Substitutions in an antibody Fv against a clostridial phage protein

The target is a phage tail assembly chaperone-like domain-containing protein from Clostridia.

Target sequence: MQVENSVKPNKRFIIEDLGNGKCTVSFFYNIVEETVEENDKRYLYDMYTIELDNREELSEEIENNYEQWLQFAKKEDYEKLAAEVRKKRNELLKDTDKEMCIDRLGLDIPAEISMTNLISCLKQFFEGFSNVYNGKIAKYRQELRDITKQEGFPYHIVWPTKDENKED

Starting Fv, with heavy (H:) and light (L:) chains each numbered sequentially: VH: QVQLQESGPGLVKPSETLSLTCTVSGSSLSSFRFHWVRQPPGKGLEGLGVITHSGTTSYNSALMSRVTISKDNSKSQVSLKMSSLTAADTAVYYCARFNILNGMDVWGQGTTVTVSS VL: DIQMTQSPSSLSASLGDRVTISCSASQGISDSLNWYQQKPDGTVKLLIYYTDNLQSGVPSRFSGSGSGTDYTLTISSLQPEDIATYYCQQSNSRPLTFGGGTKLEIK

Predicted complex (target, then binder):
Amino acid sequence: MQVENSVKPNKRFIIEDLGNGKCTVSFFYNIVEETVEENDKRYLYDMYTIELDNREELSEEIENNYEQWLQFAKKEDYEKLAAEVRKKRNELLKDTDKEMCIDRLGLDIPAEISMTNLISCLKQFFEGFSNVYNGKIAKYRQELRDITKQEGFPYHIVWPTKDENKED
Amino acid sequence: QVQLQESGPGLVKPSETLSLTCTVSGSSLSSFRFHWVRQPPGKGLEGLGVITHSGTTSYNSALMSRVTISKDNSKSQVSLKMSSLTAADTAVYYCARFNILNGMDVWGQGTTVTVSS
Amino acid sequence: DIQMTQSPSSLSASLGDRVTISCSASQGISDSLNWYQQKPDGTVKLLIYYTDNLQSGVPSRFSGSGSGTDYTLTISSLQPEDIATYYCQQSNSRPLTFGGGTKLEIK
């Protein structure tokens, strides 16, 4: 997870005791300094946090195997956030399933009416309307299915909308 | 420019539930932890609890049966609820942003709560 | 919970004096100690983090030191704007806990 702070990380990792036999370990990586205004600085970095059973030698174990621990923490943080994005995607898809059912209340136009030309025109109109609306929902659903293909996944997600302003 | 602003009732009756809201601007609730801290008149600062970026909470052990902290990421709000109020709960209540590197680096101005029968 | 003990509870000093405030933890806190300043109007700000690191915008007359269970905040030359109450706070273990505070007055 990318973080901004006025303070530069001066430790490679920090352990916090949770008071229940567990602790968290936060790792800091890719530290970038930026000058915001005259003499003001900010720092951008990646922070990965994992939860472990607390043990006395944990700090020494991490120091001695830092790169392995960093890669483990990076993977765990990624998977956690990816799971949250997938969960939200699935909820949004489930919502459109209900809308698709509502939109499928389409009318079966009777073929045996005295004004055949008029009925044919109305039938084509309702089919055209249903196709356009379902096409917009289908595009929205496809963008949701493709959420994991976004360049920013899972850290920076552009959530699709059903809004007609998508043509911008 | 990160700002925290507490809001809620200034006067509450004993046995009722206190409900406070901290509105956060200029910072994401997803990247930081948020603490509630109170100060009774003439006394020191007392931490009430924390809510993490993932929504996990941890509370002061003396108060944990009465305190609930929650957040709404869409409204940029962190909330405190405290049940079974007594006069001893009269205090200024602060919210603070916490960073593991540099502690509580941004504080709200505080809101005064008086518990009076 | 980790108990934080500050001394003195109040202190009166003259302008230009060197002021030292002590903070003791009930167990080792691995340098995870912060100092806060509370002005008389109730405003609180971070001064020192992780024992000896100065927060941005804090005057260089403030410094911190210590290790293990014993920590110190020092003001090298007391200024009128330093009238405040000072709190230490440990970040080693949850719940995060504060010292009792040191009220500083200028004589």

Every structure and binding outcome here is computed, and none is measured.

The first design combines H:S54I, L:S93A and L:R94K, and the predicted effect on binding is strongly unfavorable. Originally, H:Ser54 in CDR-H2 grazes target Lys80, while in CDR-L3, L:Ser93 rests on target Asp17 and L:Arg94 forms a salt bridge with target Glu16. Lysine keeps the charge but lacks arginine's broad hydrogen-bonding tip, which may matter. With no reliable pose, however, the cause stays open. The starting Fv remains the working design.

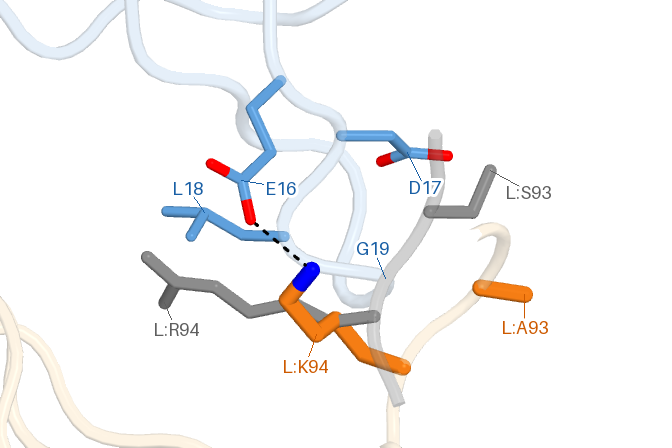
L:R94K and L:S93A near target Glu16, Asp17, Leu18 and Gly19, with old side chains gray, new ones orange and target residues blue. Only one of the repeated predictions is pictured each time, with dashes for its possible hydrogen bonds; the text goes by what most predictions agree on, which may be fewer bonds.

The H:I100M variant shows essentially unchanged predicted binding. In CDR-H3, isoleucine lies against target Ile14, Glu16 and Phe28, whereas methionine touches Ile14, Ser26 and Phe28. Either hydrophobic side chain seems to suit this strand surface, and the substitution is not kept.

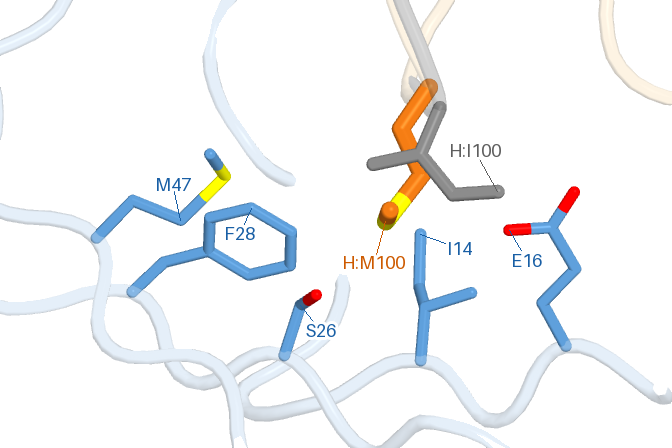
H:I100M with target Ile14, Glu16, Ser26, Phe28 and Met47.

With H:R33S, H:I100M and H:N102S together, the modelled interaction benefits. The pose shifts, and H:Met100 covers target Glu16, Ser26, Phe28 and Met47. Position H:33 in CDR-H1 gives up its salt bridge to Glu16, and H:102 in CDR-H3 loosens its contact with target Val7. Meanwhile H:Ser30, H:Ser31 and H:His53 settle onto target Met1, Val3 and Met47, respectively, as some light-chain contacts fade. The smaller serines may let the heavy chain seat differently, but no single substitution can be credited. This becomes the working design.

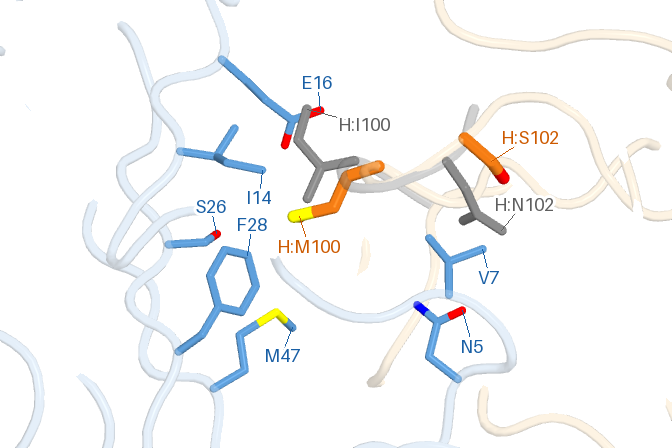
H:I100M and H:N102S with target residues including Val7, Glu16, Ser26, Phe28 and Met47.

As for L:L96I, the binder is predicted to bind about as well as before. Neither isomer makes lasting target contact from this CDR-L3 position, which probably explains the indifference. Leucine stays.

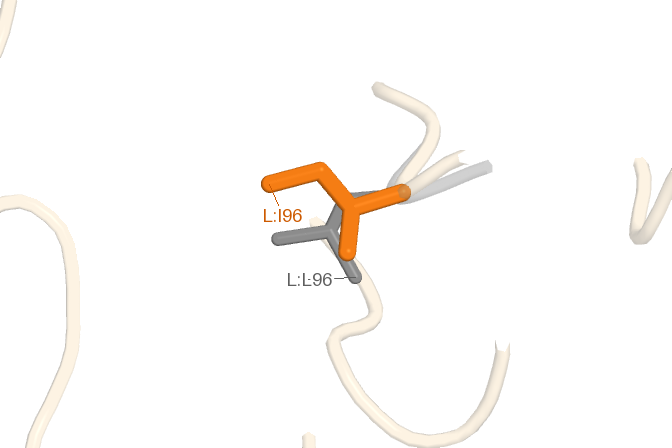
L:L96I, with no target residue close enough to draw.

After H:F32N, predicted binding is far worse than that of the working design. H:Phe32 in CDR-H1 only brushes target Glu4 and Asn5, and asparagine brushes Glu4 alone in a shifted pose. So little contact hardly explains the loss, suggesting that the ring may support the binder's own loops. Phenylalanine is retained.

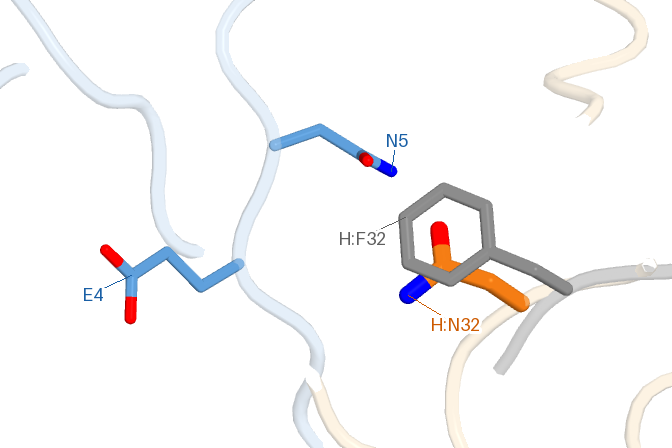
H:F32N beside target Glu4 and Asn5.

For H:F32H, the computed verdict is strongly unfavorable. Histidine likewise keeps only a faint contact with target Glu4. An aromatic ring alone seems insufficient, so phenylalanine's larger, nonpolar ring may be what counts. The working design stands.

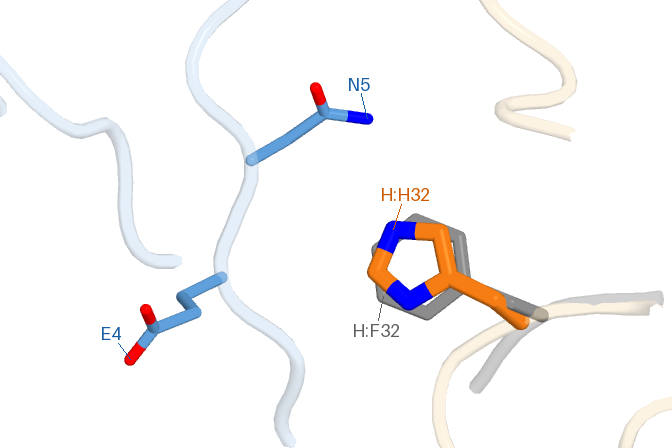
H:F32H beside target Glu4 and Asn5.

The variant carrying H:L101I, L:Y49M and L:R94S shows much poorer predicted binding. Beforehand, H:Leu101 in CDR-H3 nestles against target Val7 and Pro9, framework L:Tyr49 skims Val7, and L:Arg94 pairs with target Glu16. Serine cannot form that salt bridge, a plausible cost, but no dependable pose emerges to show it. All three substitutions are dropped.

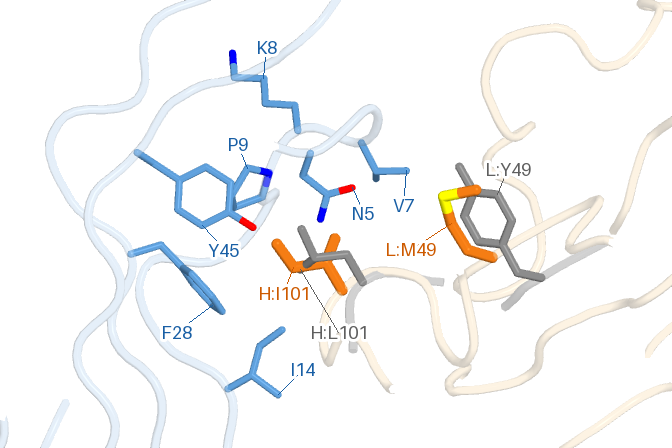
H:L101I and L:Y49M with target residues including Val7, Pro9, Phe28 and Tyr45.

Under H:S31Y, H:F32R and H:L101F, the predicted interaction suffers severely. Bulky rings replace the serine on target Val3 and the leucine on target Val7 and Pro9, while a charge replaces H:Phe32. Crowding is possible, and losing that phenylalanine has already proved costly on its own, but the variant's placement is too uncertain to separate these causes. It is set aside.

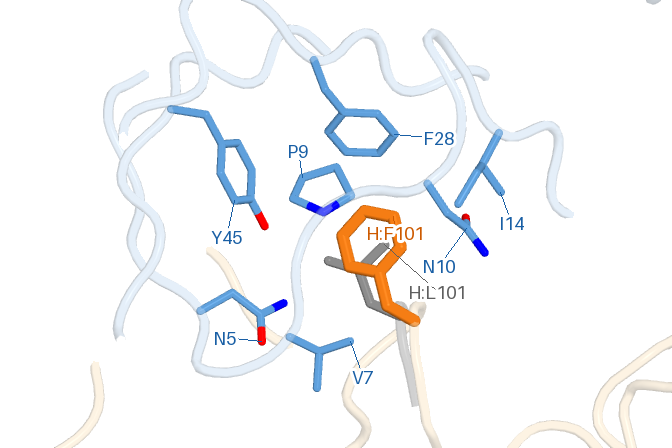
H:L101F with target residues including Val7, Pro9, Phe28 and Tyr45.

As for H:S54D, H:L101I and L:D31N, the binder ends up with weaker predicted binding. H:Asp54 forms a salt bridge with target Lys80 in place of a backbone hydrogen bond. H:Ile101 still meets target Val7 and Pro9, and L:31 in CDR-L1 makes no stable contact either way. These contacts do not explain the decline, though they show that adding a salt bridge guarantees nothing. None of the three is kept.

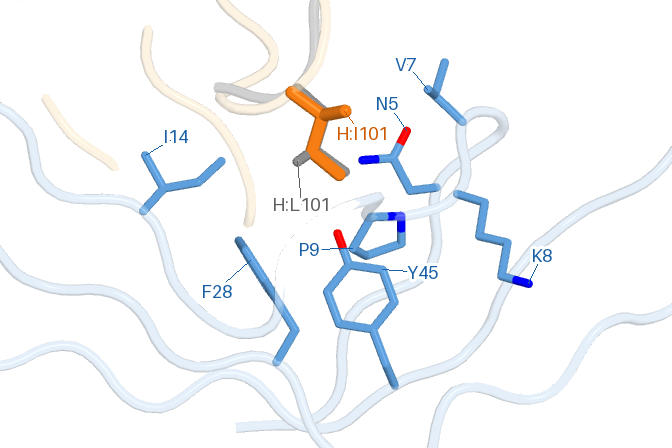
H:L101I with target residues including Val7, Pro9, Phe28 and Tyr45.

With H:S30D, H:H53S and H:N99H, modelled binding falls far below that of the working design. H:Asp30 still touches target Met1, but serine in CDR-H2 loses the histidine's packing on target Met47 and Thr49 and its hydrogen bond to Thr49. In CDR-H3, H:His99 trades asparagine's hydrogen bond to target Asn5 for contacts with target Phe28, Tyr45 and Met47. The pose moves, and the new contacts apparently cannot compensate. The working design is unchanged.

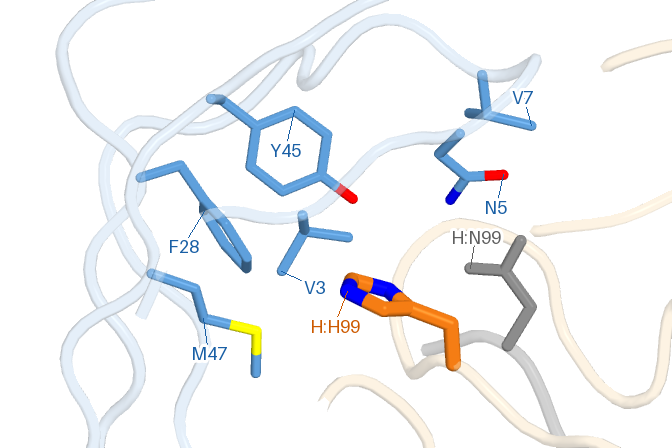
H:N99H with target residues including Asn5, Phe28, Tyr45 and Met47.

The combination of H:H53Y, H:F98K and L:R94I is predicted to be unfavorable for binding. H:Tyr53 preserves the histidine's contacts and adds a hydrogen bond to target Ser26. H:Lys98 in CDR-H3 loses phenylalanine's faint contact with target Glu16, and L:Ile94 stays on target Leu18 but cannot pair with Glu16. That missing salt bridge is a reasonable suspect, although it is not tested alone. The combination is discarded.

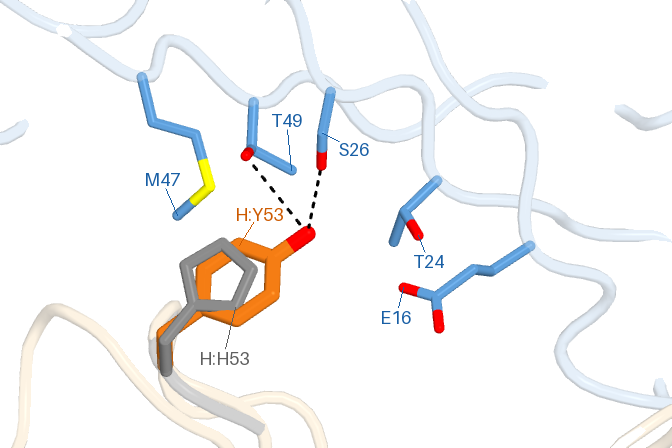
H:H53Y with target residues including Ser26, Met47 and Thr49.

The L:S93R variant shows better predicted binding. In the working design, this CDR-L3 serine has no persistent contact, whereas arginine reaches target Asp17 and Gly19. Neighboring L:Arg94 also regains a backbone hydrogen bond with Asp17, while H:Thr56 leaves target Leu18. A long, positive side chain plausibly suits this acidic stretch, though the new contact is packing rather than a salt bridge. This becomes the working design.

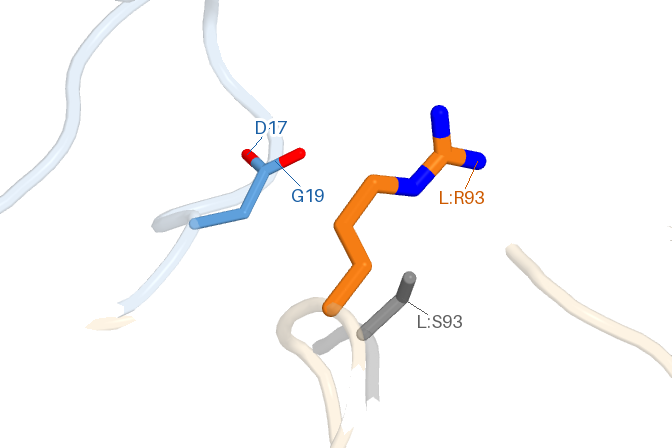
L:S93R beside target Asp17 and Gly19.

With H:S30T, H:S54I and H:S58N, the predicted interaction is largely unaffected. H:Thr30 stays on target Met1. H:Ile54 adds packing on target Thr49 and keeps the backbone hydrogen bond to target Lys80, which needs no particular side chain. In CDR-H2, H:Asn58 turns a slight touch on target Leu18 into a hydrogen bond with its backbone. The extra contacts bring no clear gain, so the serines remain.

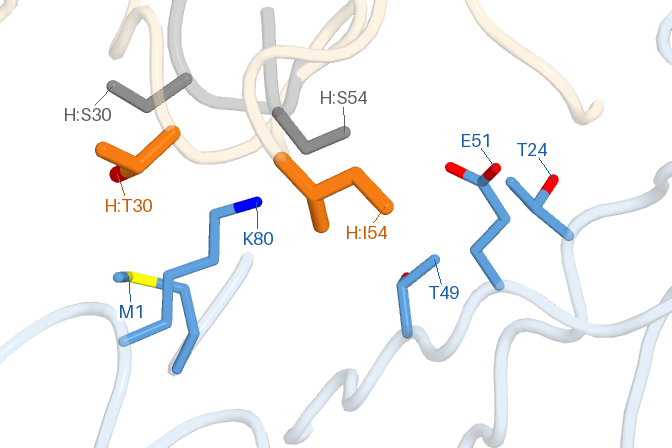
H:S54I and H:S30T with target residues including Met1, Thr49 and Lys80.

As for L:S30N, the binder is expected to bind much as before. This CDR-L1 position has no sustained target contact with either small polar residue, and serine is retained.

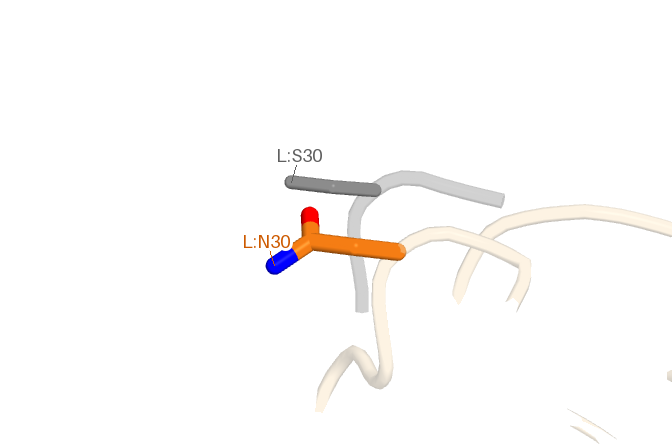
L:S30N, with no target residue near enough to show.

The best design overall carries H:R33S, H:I100M, H:N102S and L:S93R. Its predicted binding is far better than that of the starting Fv, with moderate confidence in the modelled interface.

Final sequence: VH: QVQLQESGPGLVKPSETLSLTCTVSGSSLSSFSFHWVRQPPGKGLEGLGVITHSGTTSYNSALMSRVTISKDNSKSQVSLKMSSLTAADTAVYYCARFNMLSGMDVWGQGTTVTVSS VL: DIQMTQSPSSLSASLGDRVTISCSASQGISDSLNWYQQKPDGTVKLLIYYTDNLQSGVPSRFSGSGSGTDYTLTISSLQPEDIATYYCQQSNRRPLTFGGGTKLEIK

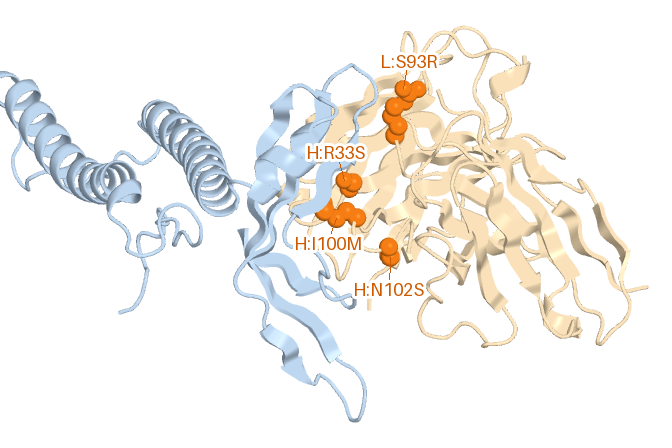
The final complex, with the target pale blue, the binder pale orange and side chains that differ from the start as orange spheres.

The predictions favor hydrophobic CDR-H3 side chains, with H:Met100 across target Glu16, Ser26, Phe28 and Met47, and H:Leu101 against target Val7, Pro9, Phe28 and Tyr45. Around them, small residues at H:30 and H:31 meet target Met1 and Val3, H:Asn99 hydrogen-bonds to target Asn5, a hydrogen-bonding ring at H:53 covers target Met47 and Thr49, and the H:54 backbone engages target Lys80. Along target Glu16 to Gly19, they favor arginine at both L:93 and L:94.

The clearest thing to avoid is a polar replacement for H:Phe32, despite its modest target contact. Replacing L:Arg94, H:Leu101, H:His53 or H:Asn99 also looks risky, although those changes come only in combinations. An added salt bridge or hydrogen bond does not by itself ensure better predicted binding.